# Reading the binding surface of a Stutzerimonas integrase

A tryptophan sits on a helix of this target, an integrase from the Stutzerimonas stutzeri group, with a cysteine beside it and a methionine a turn away. An 86-residue minibinder was modelled against that face. Every structure and binding outcome here was computed, and none was measured.

Target sequence: MISHILARIRWNGLSPLHQRRHSTRIKVMLNAMAERFPHLKHPEQVKLKHLCWLHDMWLIKQGFADATRSDYKRSMALLVAALGGSLHWQSALNMTKDSRKGGRPETCKAIKTKRRS

Starting binder: EEEEDDLSEEEVRFMRELLAVMREARRLLDEGREEEAIRKVEEFMKRNGEPYFREAFEEGDFESYYNSLEESLERYERRRRRRRRQ

The predicted pose of the binder on its target:
């Protein structure tokens, strides 16, 4: 399953380094999905609910820093496209750039470096 | 065939409880009690058998992580309501 999905990714001119980084993150996510949903054997069996689980449960549970979480979301967008993801899937997974800070005031005066690798 | 939910009852409970703990942690952060806020989240994660990753609490990441968790639950609730209305 994993190798078949990876073969379907559209890289759109990304450098070999970025392709490797995305491939690594996608493999991590697909392995997590296969562990949670052990009956998934073929790419066509992956549905929106499995991607929602990745986005809404697994990714949250990892506790990644903001930059790392954004990297995983970018990799997930490539994964969704490789699976033939519709606009509905993209909307349900919030695949657009989203930096909303709508919850609370910035009372914890945190200064983030913009550099995260 | 569609299964009932993309998240199990246990997973939904975990996310709801984590959100409640993070609301408490936010109040403590507002009071300048950073170490207590971190400890509350760590104790919750330890109690639930999950590895704790402090990255979300590094320098300003708390609010972004909290918002992501809240949005994830809202998205789940919308999906659940649509399935039930069918």
């Amino acid at each position: 399953m994993i190798s078949h999905i990876l073969a379907r990714i559209r890289w759109n001119g990304l450098s070999p380094l970025h392709q490797r980084r995305h491939s690594t993150r996608i493999k991590v996510m697909l392995n997590a999905m296969a562990e949670r949903f052990p009956h998934l054997k073929h790419p066509e069996q992956v549905k929106l609910k499995h991607l929602c689980w990745l986005h809404d449960m697994w990714l949250i549970k990892q506790g990644f820093a903001d930059a790392t979480r954004s990297d995983y979301k970018r990799s997930m967008a490539l994964l969704v496209a490789a699976l033939g993801g519709s606009l509905h899937w993209q909307s349900a997974l919030n695949m657009t750039k989203d930096s909303r800070k709508g919850g609370r005031p910035e009372t914890c005066k945190a200064i983030k470096t913009k550099r995260r690798s | 065939e569609e299964e009932e939910d993309d998240l199990s009852e246990e997973e939904v409970r975990f996310m709801r409880e984590l959100l409640a703990v993070m609301r408490e942690a936010r109040r403590l952060l507002d009071e300048g009690r950073e170490e207590e806020a971190i400890r509350k989240v760590e104790e919750f994660m330890k109690r639930n058998g999950e590895p704790y990753f402090r990255e979300a609490f590094e320098e300003g990441d708390f609010e972004s992580y909290y918002n992501s968790l809240e949005e994830s639950l809202e998205r789940y609730e919308r999906r659940r309501r649509r399935r039930r209305r069918q």

The binder's N-terminal loop and first helix covered target Lys49, Cys52, Trp53 and Met57. Its middle section met the target's Gly63–Ala65 loop, and its C-terminal helix ran past target Asp56, Ile60 and Arg69. This design served as the current lead until a variant surpassed it.

## The rim and the target's Ala65 loop

In silico, Asp30→Trp should leave affinity about the same. The aspartate, on the binder's first helix, had only grazed target Thr107, and the much larger indole found no lasting partner.

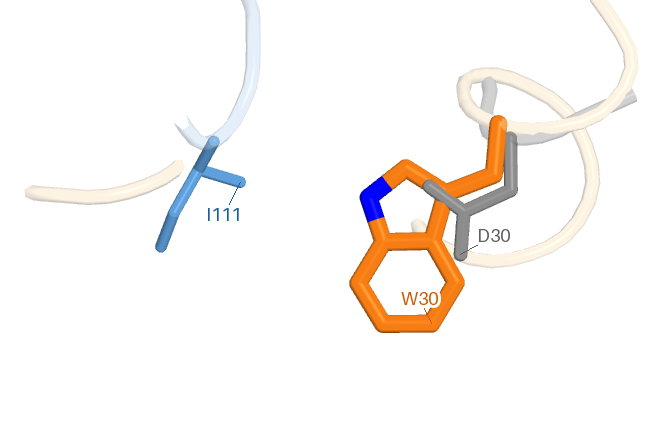
Asp30→Trp near target Ile111, with the old binder overlaid on the new pose; in close-ups the old side chain is gray, the new one orange and target residues blue. Throughout, dashed lines are the polar contacts of just the one model drawn; the description keeps to bonds found in a majority of the models.

The binder bearing Glu55→Met + Asp61→Val was predicted to fall far short of the current lead. Glu55 had hydrogen-bonded to the backbone of target Ala65, while Asp61 lay near the like-charged target Asp66. With both made hydrophobic, no reliable docking emerged, and neither mutation could be blamed alone.

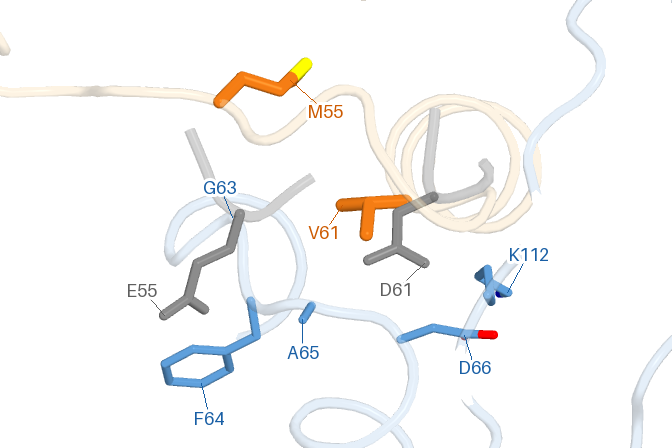
Glu55→Met + Asp61→Val, overlaid on the earlier pose beside target Gly63, Phe64, Ala65 and Asp66.

## The Trp53 helix and the loop beyond it

The Asp6→Tyr variant showed improved predicted binding and became the current lead. In the binder's N-terminal loop, aspartate had rested against target Lys49 and Cys52. Tyrosine kept those, reached Trp53 and hydrogen-bonded to Asp56, its ring and hydroxyl plausibly suiting this partly greasy, partly polar patch. Binder Glu55, Asp61 and Arg79 also gained hydrogen bonds.

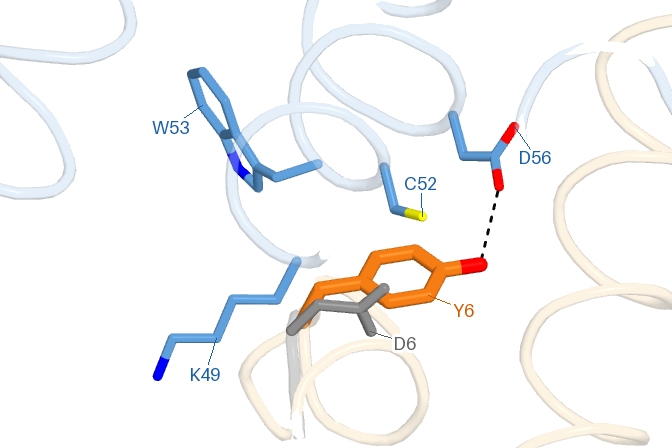
Asp6→Tyr with target Lys49, Cys52, Trp53 and Asp56.

Binding-wise, the Phe53→Asp variant was predicted to be impaired. This binder loop residue had lain against target Gly63, whose lack of a side chain lets a ring approach the backbone. Aspartate held no such contact, the pose moved, and binder Glu55 lost target Phe64, Ala65 and Thr68. The ring probably helped seat this region.

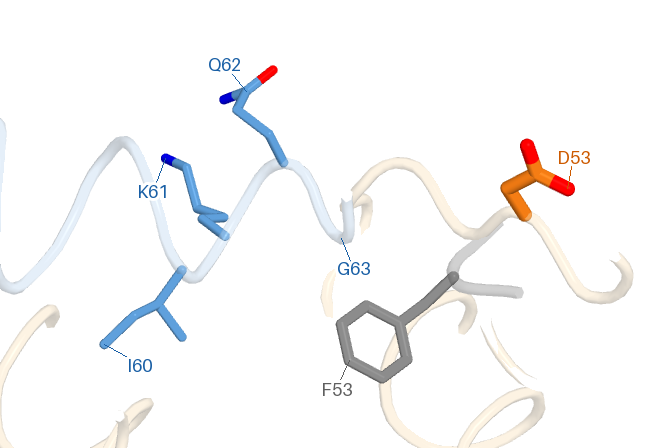
Phe53→Asp beside target Ile60, Lys61, Gln62 and Gly63.

By the calculations, Tyr6→Glu should lower affinity sharply. Glutamate still touched target Lys49, Cys52 and Trp53 but lost the hydrogen bond to Asp56. The binder shifted, giving up contacts with target Gly63, Phe64 and Thr68. Trading a ring for a carboxylate near Asp56 likely cost packing and added repulsion.

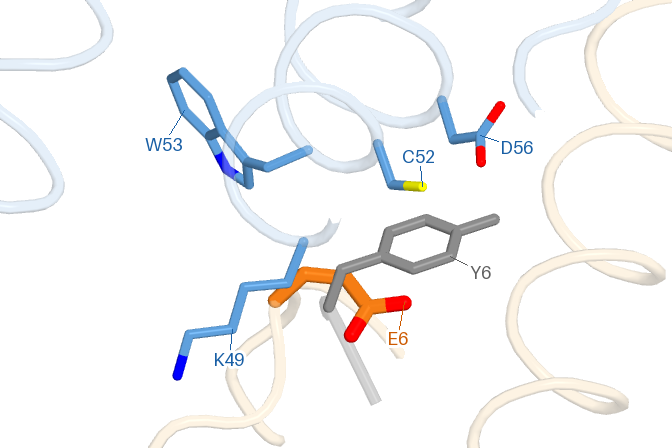
Tyr6→Glu with target Lys49, Cys52, Trp53 and Asp56.

The binder bearing Asp61→Lys underperformed the current lead in the prediction. A positive charge near target Asp66 might look attractive, but the aspartate had been hydrogen-bonding to that residue's backbone. Lysine merely brushed target Ala65, and binder Glu55 lost its contacts too. Backbone recognition apparently mattered more than charge matching.

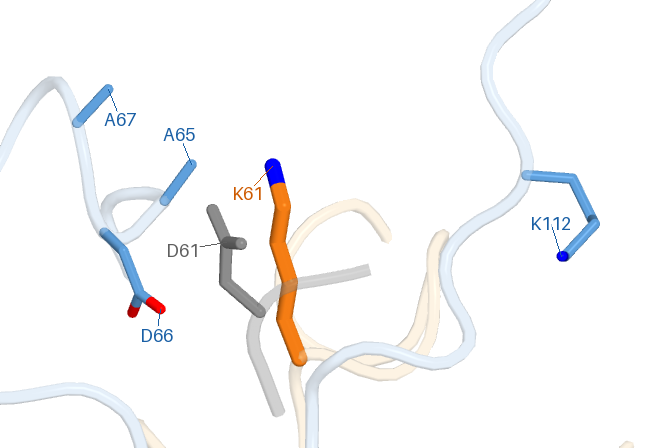
Asp61→Lys near target Ala65, Asp66, Ala67 and Lys112.

The Glu55→Val + Arg78→Ile variant showed essentially unchanged predicted binding. Valine gave up the glutamate's contacts with target Phe64, Ala65 and Thr68, and the pose shifted, while binder position 78 stayed clear of the target. The contacts did not explain this tolerance, but Glu55 seemed dispensable here.

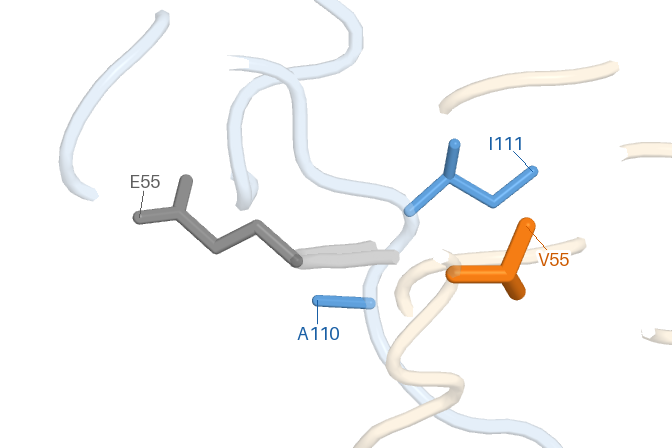
Glu55→Val near target Ala110 and Ile111, with the old binder overlaid on the new pose.

## The binder's N-terminus and C-terminal helix

Binding-wise, the Glu2→Phe variant was modelled as an improvement, and it became the current lead, keeping Tyr6. Glutamate had scarcely reached target Lys49, whereas phenylalanine settled against target Leu48 and Ala92. Covering those nonpolar side chains probably supplied the gain.

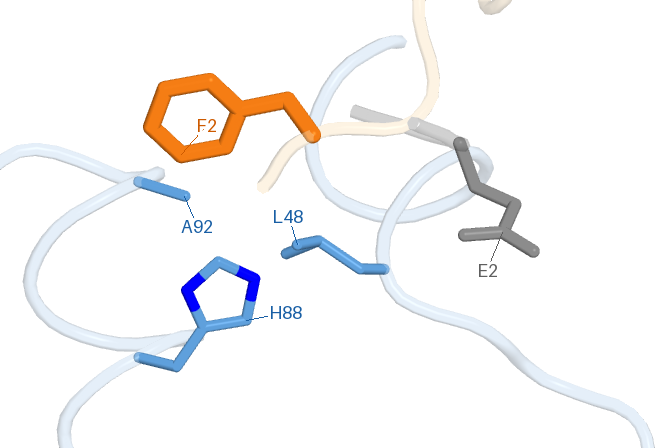
Glu2→Phe by target Leu48, His88 and Ala92, with the old binder overlaid on the new pose.

In silico, Ser68→Met + Ser72→Tyr should lower affinity. These serines on the binder's C-terminal helix had hydrogen-bonded to target Arg69 and Asp56, respectively. Their replacements both packed against target Ile60, but those bonds vanished, the pose moved, and binder Arg75 and Arg79 lost their salt bridges to Asp56. Together, the bulkier residues seemed to disrupt a polar network.

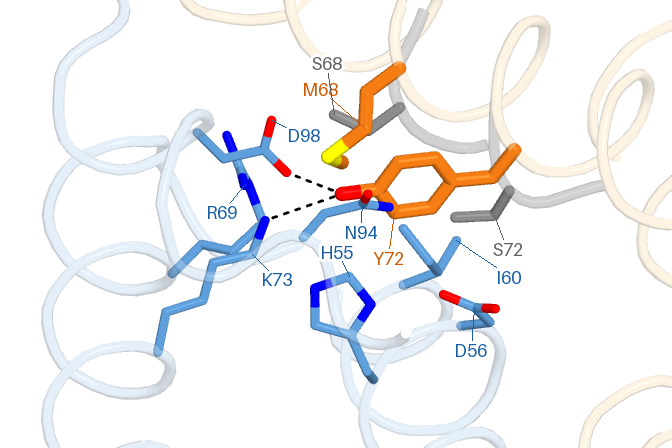
Ser68→Met + Ser72→Tyr among target His55, Asp56, Ile60 and Arg69.

## Both ends of the interface

The binder bearing Glu59→Val was predicted to perform like the current lead. Glutamate, on the binder's third helix, had leaned on target Ala65. The shorter valine lost that contact, which apparently contributed little.

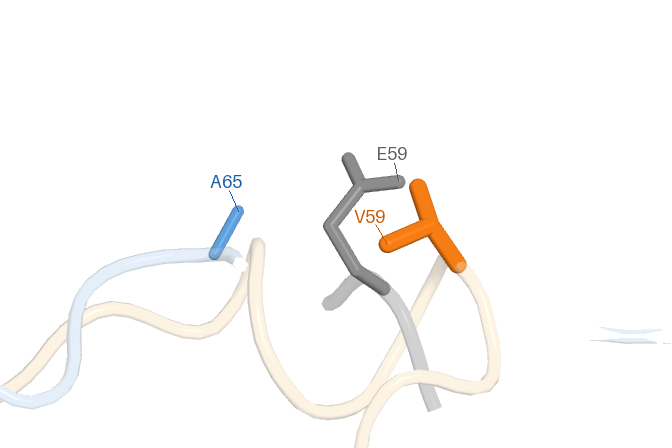
Glu59→Val beside target Ala65.

The Phe2→Tyr + Asp61→Gln variant showed about the same computed binding. Tyrosine left target Leu48 and Ala92 and only skimmed Lys49. Glutamine preserved the hydrogen bond to the backbone of target Asp66 without the charge repulsion, and binder Tyr6 regained target Trp53. A loss and a gain may have cancelled, though neither mutation was tested alone.

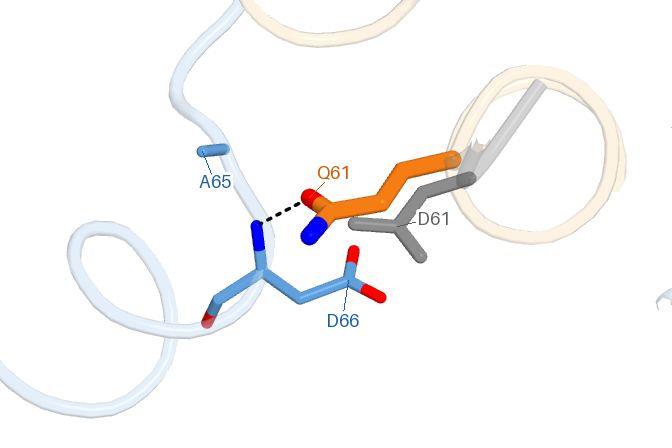
Asp61→Gln with target Ala65 and Asp66, the old binder overlaid on the new pose.

Binding-wise, the Leu7→Lys + Ala56→Lys variant was predicted to be severely impaired, with no dependable pose. Binder Leu7 had packed against target Met57, and binder Ala56 had shared a backbone hydrogen bond with target Gly63. A long, charged side chain could have spoiled either close approach.

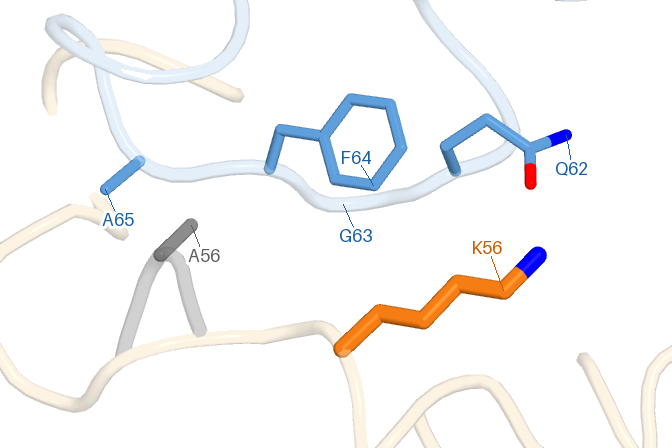
Ala56→Lys, overlaid on the earlier pose beside target Gln62, Gly63, Phe64 and Ala65.

According to the model, Tyr6→His should lower affinity. Histidine retained both the packing against target Lys49 and Cys52 and the hydrogen bond to Asp56, so the contacts gave no explanation. Its smaller, more polar ring may have buried less surface.

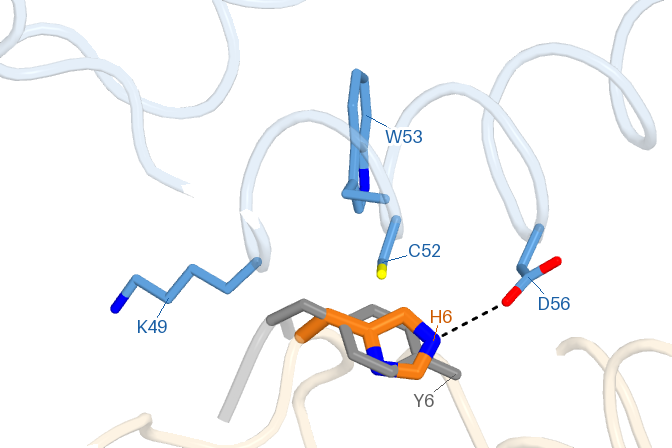
Tyr6→His with target Lys49, Cys52, Trp53 and Asp56.

The binder bearing Glu3→Phe + Arg85→Ala was predicted to outperform the current lead and took its place, retaining Phe2 and Tyr6. Neither original residue had held a contact. Phe3 now lay against target Leu48, His88 and Ala92, and binder Tyr6 again reached target Trp53, while Ala85 stayed off the target. The new ring was the likelier cause, although it was never tested separately.

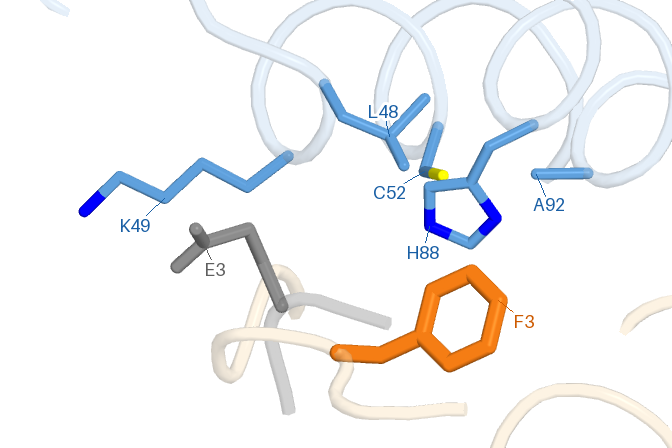
Glu3→Phe with target Leu48, Lys49, Cys52, His88 and Ala92.

## The periphery

The Arg26→Gln + Glu63→Met variant showed reduced predicted binding. These positions, on the binder's first and C-terminal helices, had lacked stable target contacts, and both replacements just grazed target Thr113. The pose shifted and binder Phe2 picked up target Leu48, none of which clearly explained the decline.

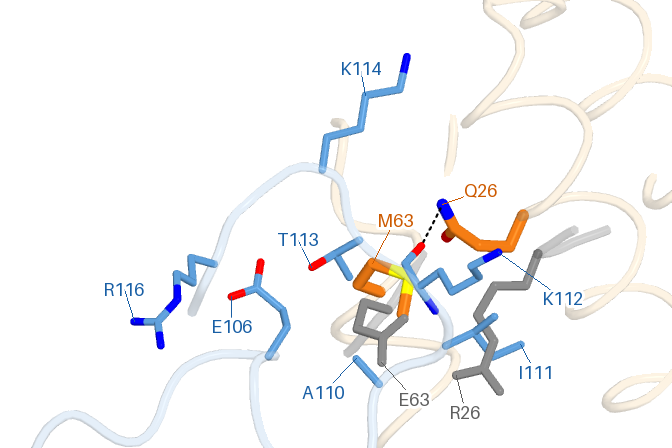
Arg26→Gln + Glu63→Met near the target's C-terminal stretch, including Ile111, Lys112, Thr113 and Lys114.

Binding-wise, the Tyr52→Ile variant was predicted to be about unchanged. Neither side chain at this binder loop position engaged the target. Binder Ser68 lost its hydrogen bond to target Arg69 without evident cost.

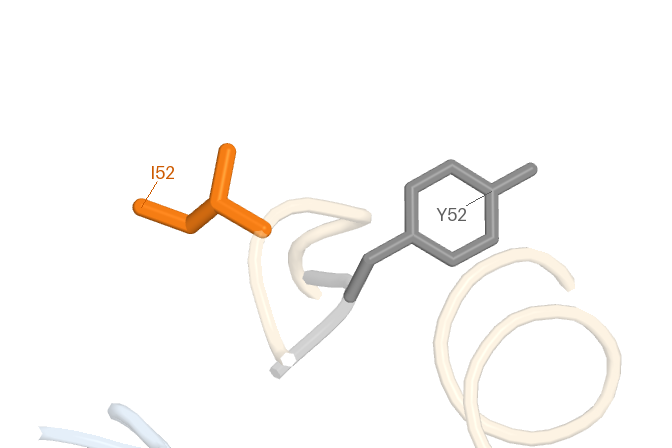
Tyr52→Ile, with no target residue close enough to be drawn.

## What the target wants

The best design carried Glu2→Phe + Glu3→Phe + Asp6→Tyr + Arg85→Ala. It had a confidently modelled interface and was predicted to bind far better than the starting binder.

Final binder: EFFEDYLSEEEVRFMRELLAVMREARRLLDEGREEEAIRKVEEFMKRNGEPYFREAFEEGDFESYYNSLEESLERYERRRRRRRAQ

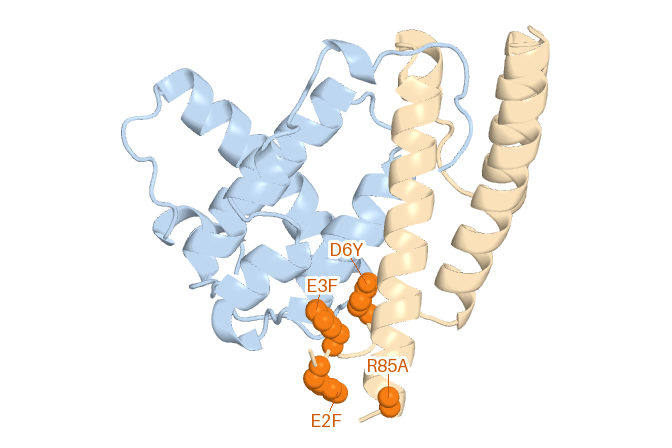
The final complex, with the target pale blue, the binder pale orange and side chains that differ from the start as orange spheres.

The predictions favored aromatic residues in the binder's N-terminal loop. One phenylalanine covered the target's Leu48–His88–Ala92 patch: Phe3 in the final model, where Phe2 no longer held a steady contact. At binder position 6, tyrosine beat aspartate, glutamate and histidine against target Lys49, Cys52 and Trp53, although its hydrogen bond to Asp56 was absent from the final model.

In the centre, the modelled interface rested on hydrophobic binder residues: Leu7, Phe14 and Met15 on target Met57, Tyr65 and Leu69 on Ile60, and Phe53 on Gly63. Binder Glu11 and Glu50 formed salt bridges with target Arg36 and Lys61. Of these positions, only 53 was probed alone.

Along the C-terminal helix, the predictions favored keeping small polar residues at binder positions 68 and 72, with Arg75 and Arg79 paired to target Asp56. Position 61 appeared to suit a backbone hydrogen-bond acceptor such as aspartate or glutamine.

The models argued against acidic residues at binder positions 6 and 53 and lysine at 61. They also disfavored the paired changes to lysine at 7 and 56, to hydrophobic residues at 55 and 61, to bulky ones at 68 and 72, and to glutamine and methionine at 26 and 63. The mutations tried at 30, 52 and 59 made little predicted difference.